User: The target is a bacterial thioesterase.

Target sequence: MTKPTTLPDIADYPARVTVPLRYNDTDRQGHVNNAVFVTLLETGRVRLLYSGDKGLSPPGTQFVIANLNLDYVAELDWRYPTEVGSGIAKIGTSSIQFSQMIVQEGKVAGRAETVIVLMDDKTRKATPIPDETRALLRQFALPGMVE

Starting minibinder: GVEIIIYIEDGYLVIEIRADDDDGDDGSLTIRISREVDKDFNFEDFLKSFVSIALYALRSRLV

Predicted complex (target, then binder):
Amino acid sequence: MTKPTTLPDIADYPARVTVPLRYNDTDRQGHVNNAVFVTLLETGRVRLLYSGDKGLSPPGTQFVIANLNLDYVAELDWRYPTEVGSGIAKIGTSSIQFSQMIVQEGKVAGRAETVIVLMDDKTRKATPIPDETRALLRQFALPGMVE
Amino acid sequence: GVEIIIYIEDGYLVIEIRADDDDGDDGSLTIRISREVDKDFNFEDFLKSFVSIALYALRSRLV
């Protein structure tokens, strides 16, 4: 597995969210806990997948993570807000591949590729993404998105 | 089952976790986390935070 591929500038991501940090996010040395990076990335995906009136998961289904590839690039400082950029690089039969970036004060702190799968609640197995959901996901496509 | 692989490659510490459901159904999870090993790197602190991430991911449904 190689380092995640991301766009060079967070401004090029179709979904962006600003997320404040808390002093409680720091460890004893004053560094933001590395687990917080994972939570920030999740916030970016959730705001994309579940924002709006309907959310994107059909009734009786839910989105679940299947893969996280995260490169820690720089430390975060709790005193400044973070910005999380998210875009879709691929839509498979049952899966969505995201490219994501965490930025603080103009500096890249983290880069990630994440695979999310649509799962049927009853069978607990991957289920195909319906055309209606797929059409909505395309609004967040990165340049060169593959289907 | 759960497999954890830790290695250094090209100046980066890499931790990979692969977890499958016990019943063999879909629901496998793979996590890869990497960090450059530089003069300010603290191996113990990184491993402790990674354990928290791994436990969180294995017990919770991340989206």

All structures and shifts in binding here are computed predictions, unconfirmed by measurement.

What happens if the binder changes from I to L at position 53 and R to N at position 61?

Reply: The variant ranks about the same, so the start remains the working design. On the binder's helix, L53 still rests against target A35 and V38 but leaves N34. In the tail, N61 gives up target V64 and removes a positive charge near target R124. Binder R59 gains a salt bridge to target E42 while two hydrogen bonds along the binder's third strand disappear, so gains and losses may cancel.

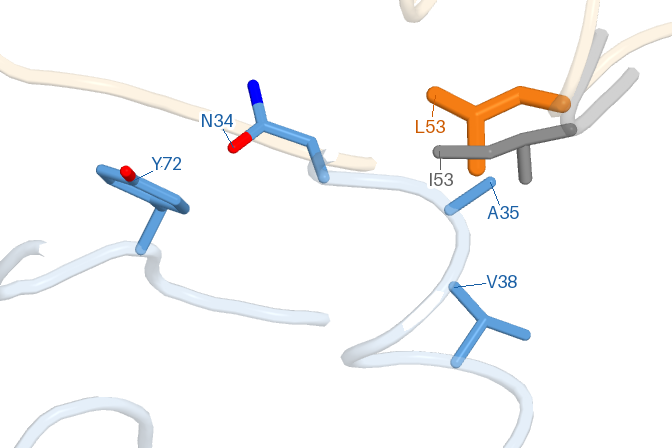
I to L at position 53 near target N34, A35, V38 and Y72, with the old side chain gray, the new one orange and target residues blue. In every panel, a dashed line is a polar contact in that particular model; the discussion ignores those that don't recur across predictions.

User: What about Y to F at position 12 with L to F at position 62?

Reply: Predicted binding is essentially unchanged, and neither change is kept. Position 12, on the binder's second strand, has no lasting target contact with either ring. In the tail, F62 retains leucine's contacts with target E42 and I65, including the backbone hydrogen bond to I65, and reaches V38 without evident benefit.

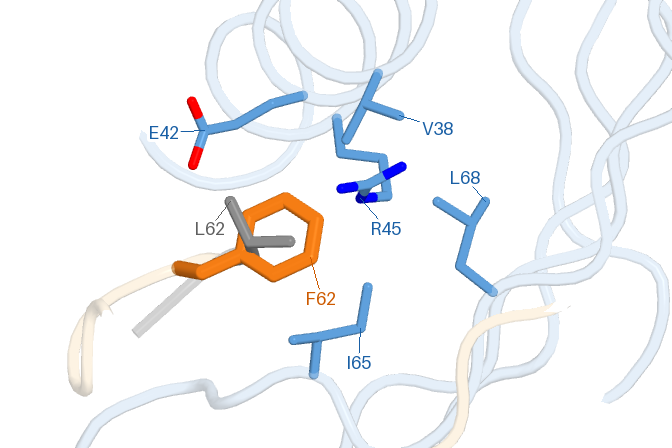
L to F at position 62 near target V38, E42 and I65.

User: And Y to R at position 12 alone?

Reply: It scores level with the working design, which stays as it is. Arginine reaches the backbone of target Y72 with a hydrogen bond that tyrosine lacks, but that bond seems to add little here.

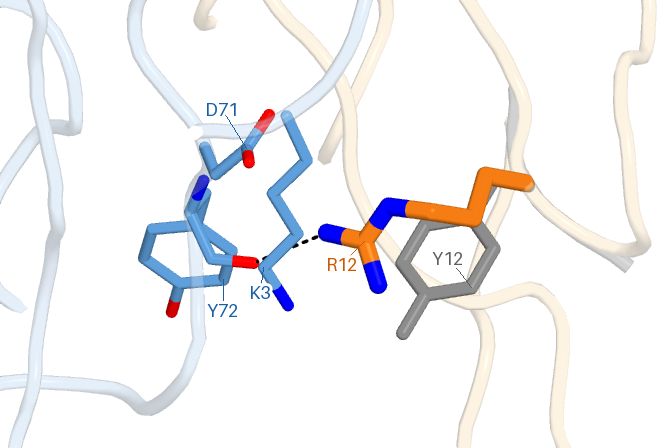
Y to R at position 12 near target K3, D71 and Y72.

User: How does L to W at position 62 fare?

Reply: The variant is predicted to bind about as tightly and is set aside. Tryptophan still lies against target I65 but loses the backbone hydrogen bond to it and the contact with target E42. In this design, the tail seems to tolerate quite different hydrophobic shapes.

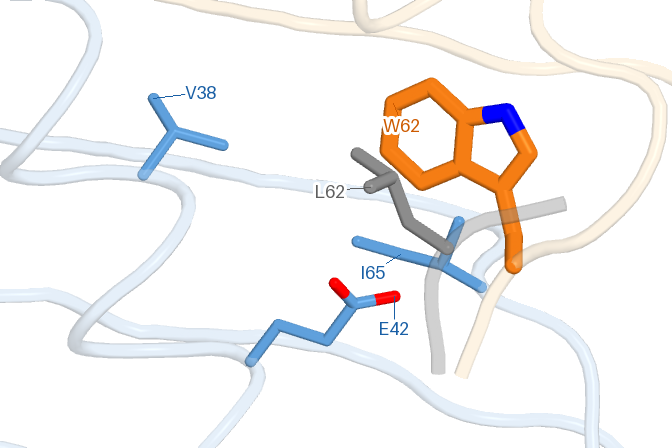
L to W at position 62 near target V38, E42 and I65.

User: Consider R to P at position 32, I to P at position 33 and V to L at position 63.

Reply: This variant ranks far lower and is dropped. It cannot be placed reliably on the target, so only the old contacts offer clues. Binder R32 pairs its backbone with target L68 and L70, binder I33 leans on L70, and binder V63 meets target R45 and V46. Proline lacks a backbone NH and fits strands poorly, so broken strand pairing is a likely cause, although no change is isolated.

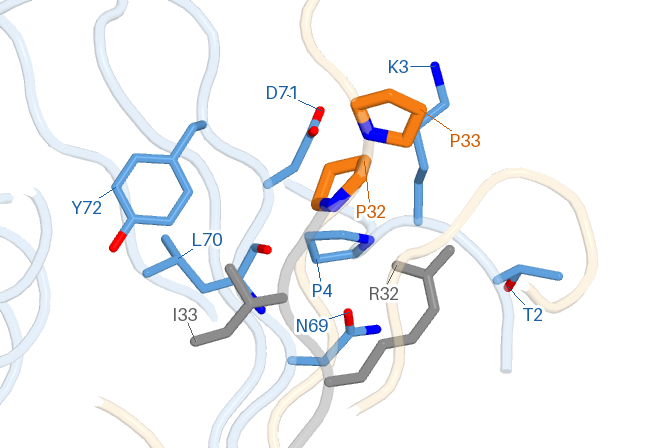
R to P at position 32 and I to P at position 33, overlaid on the working design's pose near target N69 to Y72.

User: What about S to P at position 34, R to G at position 61 and V to E at position 63?

Reply: Together they are predicted to impair binding severely, and none is kept. Again, no trustworthy complex emerges. Binder S34 normally bonds to the backbones of target L70 and Y72 and to D71, a pattern proline cannot fully reproduce. Glycine removes the side chain lying against target V64, and glutamate would bring a charge toward hydrophobic target V46. Any of these could contribute.

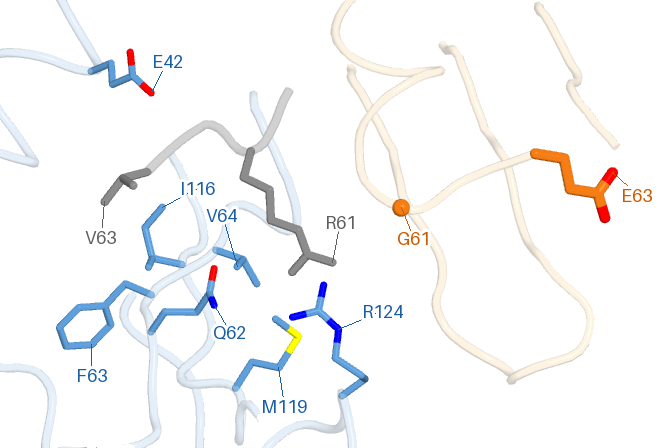
V to E at position 63 and R to G at position 61, overlaid on the working design's pose near target E42, F63, V64 and R124.

User: What do D to G at position 25 and T to V at position 30 do?

Reply: They leave the ranking about where it is and are not adopted. In a binder loop, G25 grazes target R124, and neighbouring D26 gains a backbone bond to it. Binder V30 keeps threonine's hydrogen bonds to target A66, N67 and L68, probably because they all use the binder's backbone.

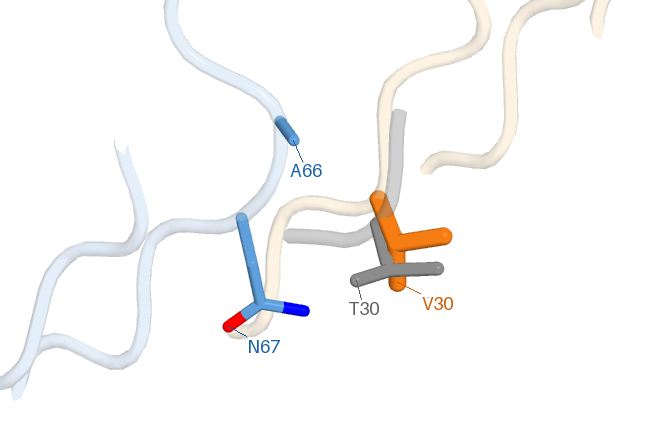
T to V at position 30 near target A66 and N67.

User: And R to K at position 61?

Reply: Predicted binding holds steady, and the working design keeps arginine. Lysine makes no stable contact, losing both the packing with target V64 and the unfavorable closeness to positive target R124. The two effects may offset each other.

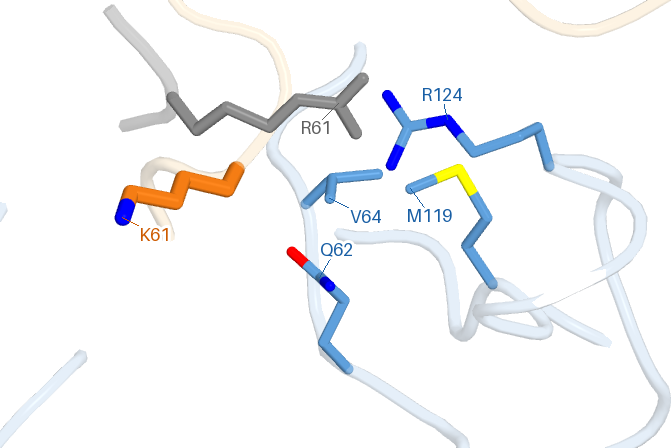
R to K at position 61 near target V64, M119 and R124.

User: How about R to K at position 35, A to L at position 57 and L to P at position 62?

Reply: This variant is predicted to bind far more tightly and becomes the working design. Where alanine makes no steady contact, L57 extends from the helix to target I65 and L68, plausibly burying that hydrophobic patch. P62 preserves the contacts with target E42 and I65 and may stiffen the tail, where binder R61 now bonds to the I65 backbone. K35 rests on target Y72 as arginine does, while binder I31 loses target L68. The new leucine is an appealing explanation, but the three changes share the credit.

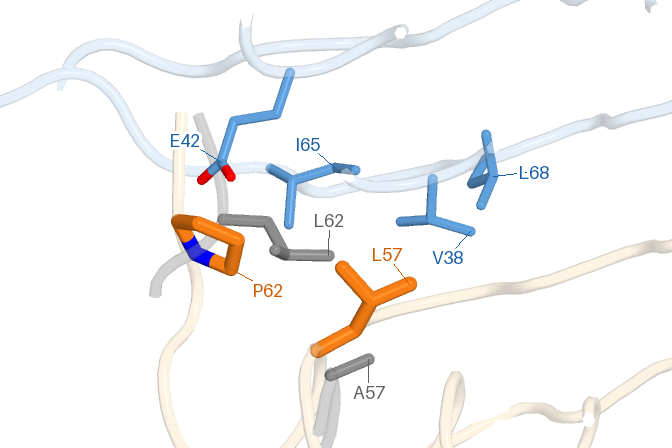
L to P at position 62 and A to L at position 57 near target V38, E42, I65 and L68.

User: What follows from D to P at position 45, Y to W at position 56 and L to V at position 57?

Reply: The variant scores below the working design and is discarded. All three changes lie in the binder's helix. The shorter V57 no longer reaches target I65 and L68, and W56 touches target V38 and E42 without tyrosine's hydrogen bond to E42. Either loss could matter. Position 45 has no steady contact before or after, though proline might affect the helix itself.

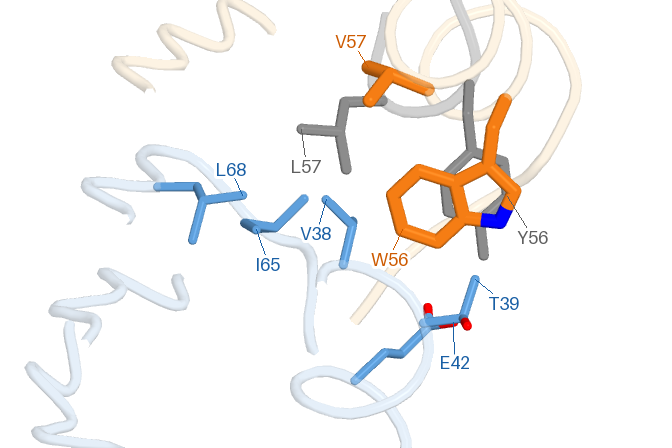
Y to W at position 56 and L to V at position 57 near target V38, E42, I65 and L68.

User: What about Y to R at position 12 with D to K at position 25?

Reply: The pair is predicted to improve binding, and both join the working design. Binder R12 trades tyrosine's contacts with target K3 for D71 and the Y72 backbone. K25, unlike aspartate, lies along target R124. Salt bridges also form from binder D26 to target R124 and from binder R32 to target D71. Since R12 alone is neutral in the starting design, the gain may depend on K25, the combination or the changes already adopted.

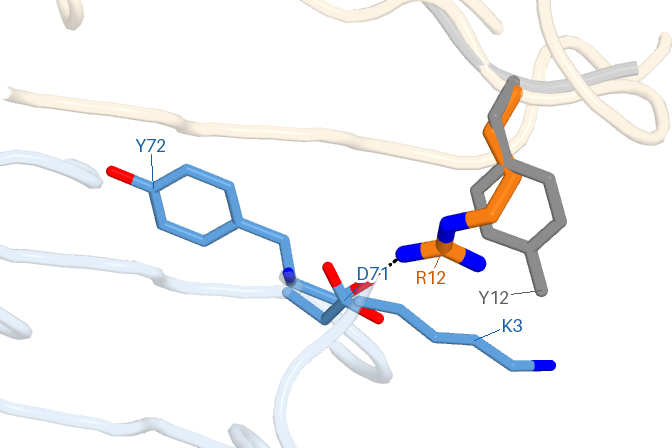
Y to R at position 12 beside target K3, D71 and Y72.

User: And L to F at position 29 with I to L at position 33?

Reply: These are predicted to weaken binding greatly, so neither stays. On the third strand, F29 keeps target A66 but loses I65, suggesting that the ring fits less well than leucine. L33 touches target L70 as well as Y72. Binder R32 also loses its bridge to target D71, and binder D26 its backbone bond to target R124, so the damage may be spread out.

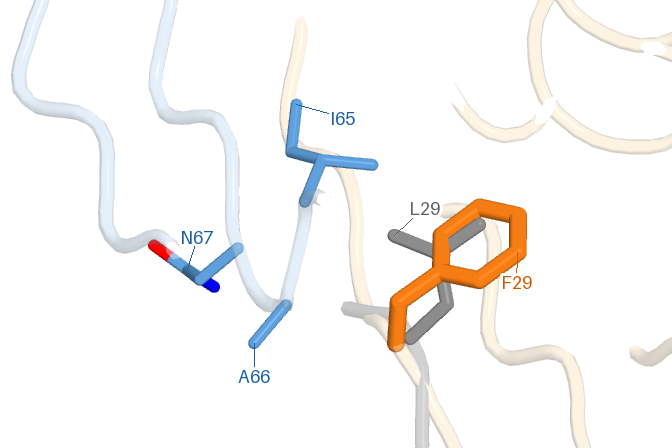
L to F at position 29 near target I65, A66 and N67.

User: Consider F to P at position 46 and L to F at position 57.

Reply: That variant ranks much lower and is dropped. P46 loses phenylalanine's contact with target Y72 and may distort the helix. F57 still meets target I65 and L68 and adds V38, so its contacts show no obvious defect. The bridge from binder R32 to target D71 disappears again, but neither change can be blamed alone.

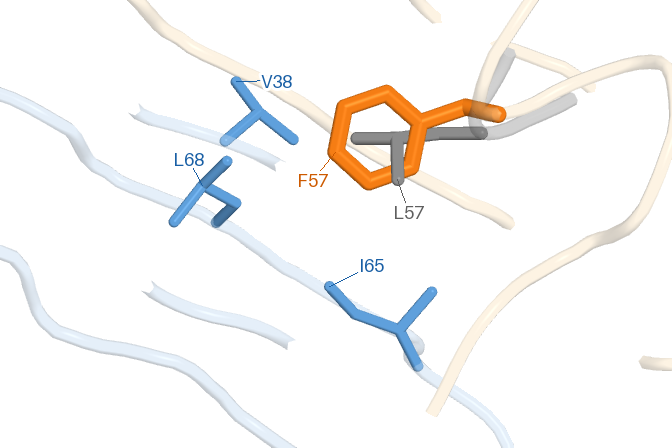
L to F at position 57 near target V38, I65 and L68.

User: What does D to K at position 26 do?

Reply: It scores about the same, and D26 stays. Lysine loses both the salt bridge and the backbone bond to target R124, and only brushes target V64, M119 and R124. A new backbone bond from binder K25 to R124 may compensate, or this loop's salt bridge may simply be worth little.

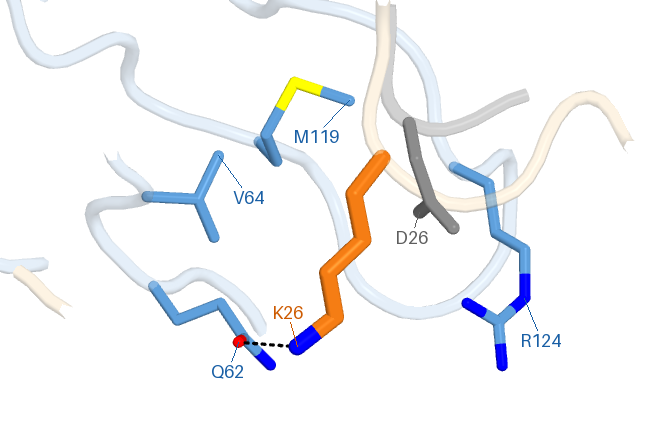
D to K at position 26 near target V64, M119 and R124.

User: How do L to I at position 29 and P to I at position 62 fare?

Reply: The variant is predicted to bind far more weakly and is not kept. Binder I29 loses target I65, while I62 only skims it, giving up proline's backbone bond there and its contact with target E42. Binder R61 also loses its bond to I65. Tryptophan at 62 sheds similar contacts harmlessly in the starting design, so the cause may be the combined loosening around target I65 or the loss of proline's rigidity.

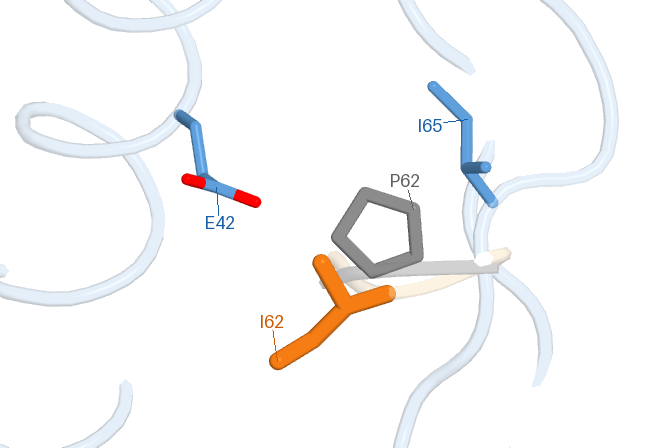
P to I at position 62 near target E42 and I65.

User: What about E to M at position 16, K to M at position 35 and Y to W at position 56?

Reply: This scores far below the working design, which stands. On the second strand, M16 loses only a faint contact with target M1. M35 still lies on target Y72 but cannot form lysine's salt bridge with target E75, and W56 again lacks the hydrogen bond to target E42. Leaving these acidic groups without their partners may be costly, as may the lost packing of binder F46 on target Y72 and binder P62 on target E42.

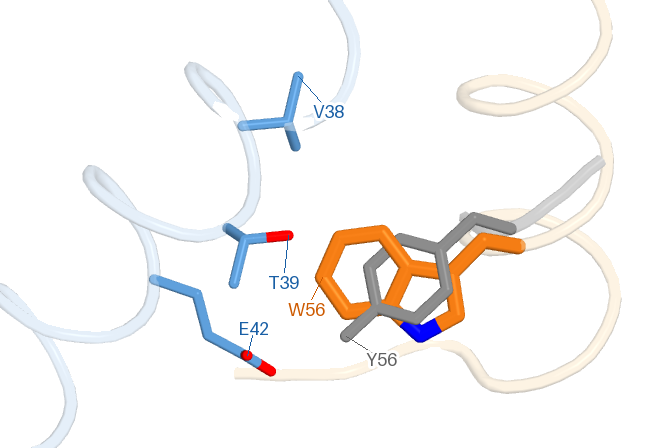
Y to W at position 56 near target V38, T39 and E42.

User: And R to D at position 32?

Reply: This single change is predicted to impair binding drastically and is rejected. The variant has no dependable placement on the target. Besides pairing through its backbone, binder R32 touches the target's N-terminal residues, hydrogen bonds to N69 and forms a salt bridge with D71. Aspartate is much shorter and would probably repel D71, suggesting that the side chain matters here along with the backbone.

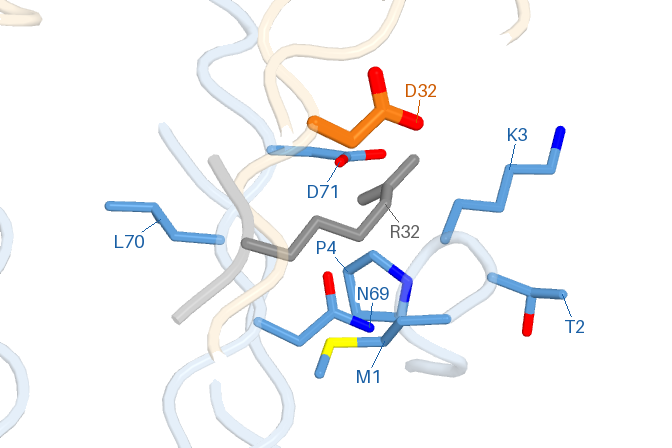
R to D at position 32, overlaid on the working design's pose near target M1, K3, N69 and D71.

User: What comes of D to T at position 26, S to T at position 34 and I to M at position 53?

Reply: The variant ranks lower and is set aside. T34 preserves serine's bonds to target L70, D71 and Y72, and M53 still covers target A35 and V38. T26 loses target R124, although lysine there loses most of that contact without penalty. The cost may be indirect, since binder R32 loses its bonds to target N69 and D71 as binder R12 takes up a bridge to D71.

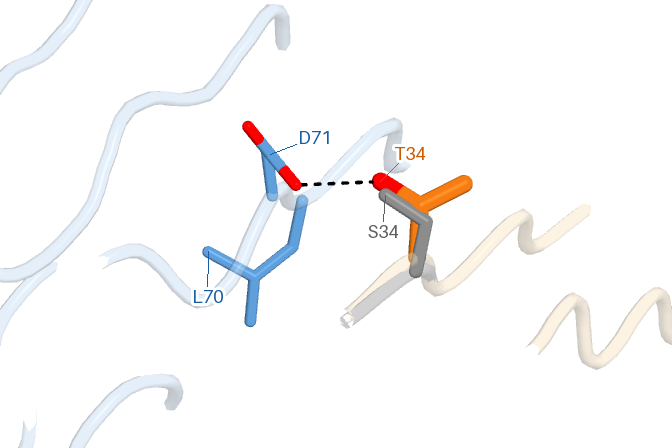
S to T at position 34 near target L70 and D71.

User: What about E to P at position 36?

Reply: It is predicted to strengthen binding and enters the working design. Glutamate has no steady target contact, and proline only grazes target Y72. Binder K35 gains a hydrogen bond to target N34, while binder Y56 loses target V38. These contacts explain little. Lying just beyond the paired stretch of the strand, proline may steady the backbone without interrupting its hydrogen bonds.

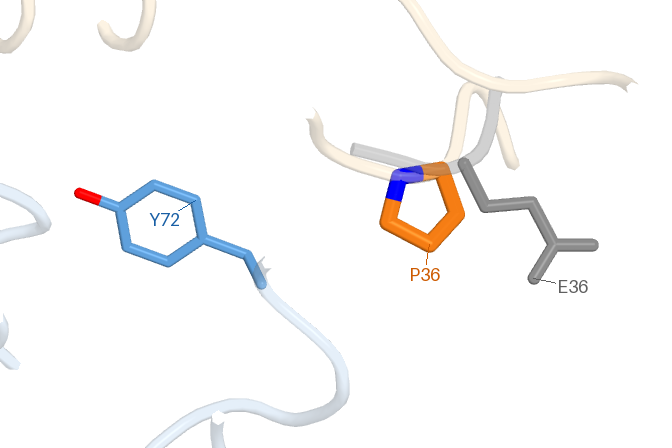
E to P at position 36 near target Y72.

User: Where does that leave the design?

Reply: This variant is the best overall and ranks far above the start. It carries R12, K25, K35, P36, L57 and P62.

Final sequence: GVEIIIYIEDGRLVIEIRADDDDGKDGSLTIRISKPVDKDFNFEDFLKSFVSIALYLLRSRPV

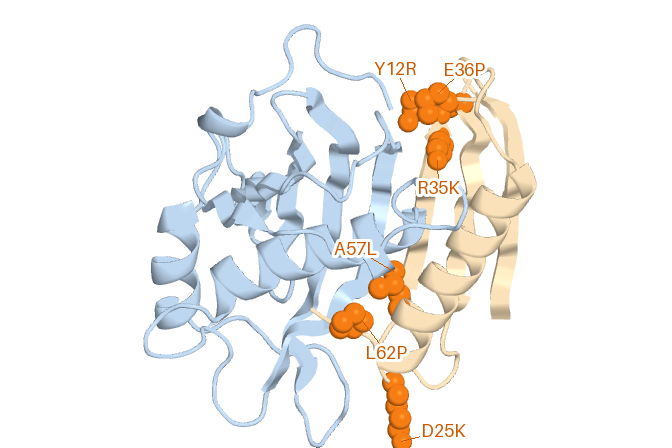
The whole final complex, with the target pale blue, the binder pale orange and side chains that differ from the start as orange spheres.

User: What does this target want from a binder?

Reply: The predictions favor a strand whose positions 30, 32 and 34 pair with the target backbone from A66 to Y72. They favor positive side chains along it, with binder R32 facing target D71 and binder K35 facing target E75. Around target I65, they favor leucines at binder positions 29 and 57 and proline at 62. On the helix, binder F46 covers target Y72, I53 covers target A35 and V38, and Y56 offers a hydroxyl to target E42. Most of these preferences are inferred from grouped changes, while binder positions 26 and 61 each tolerate lysine as a single change.

The predictions argue against aspartate at binder position 32 and, less directly, against proline at 32 to 34 or 46, tryptophan at 56, and side chains at 29 or 57 that lose target I65. Proline is favored at 36, just outside the strand pairing.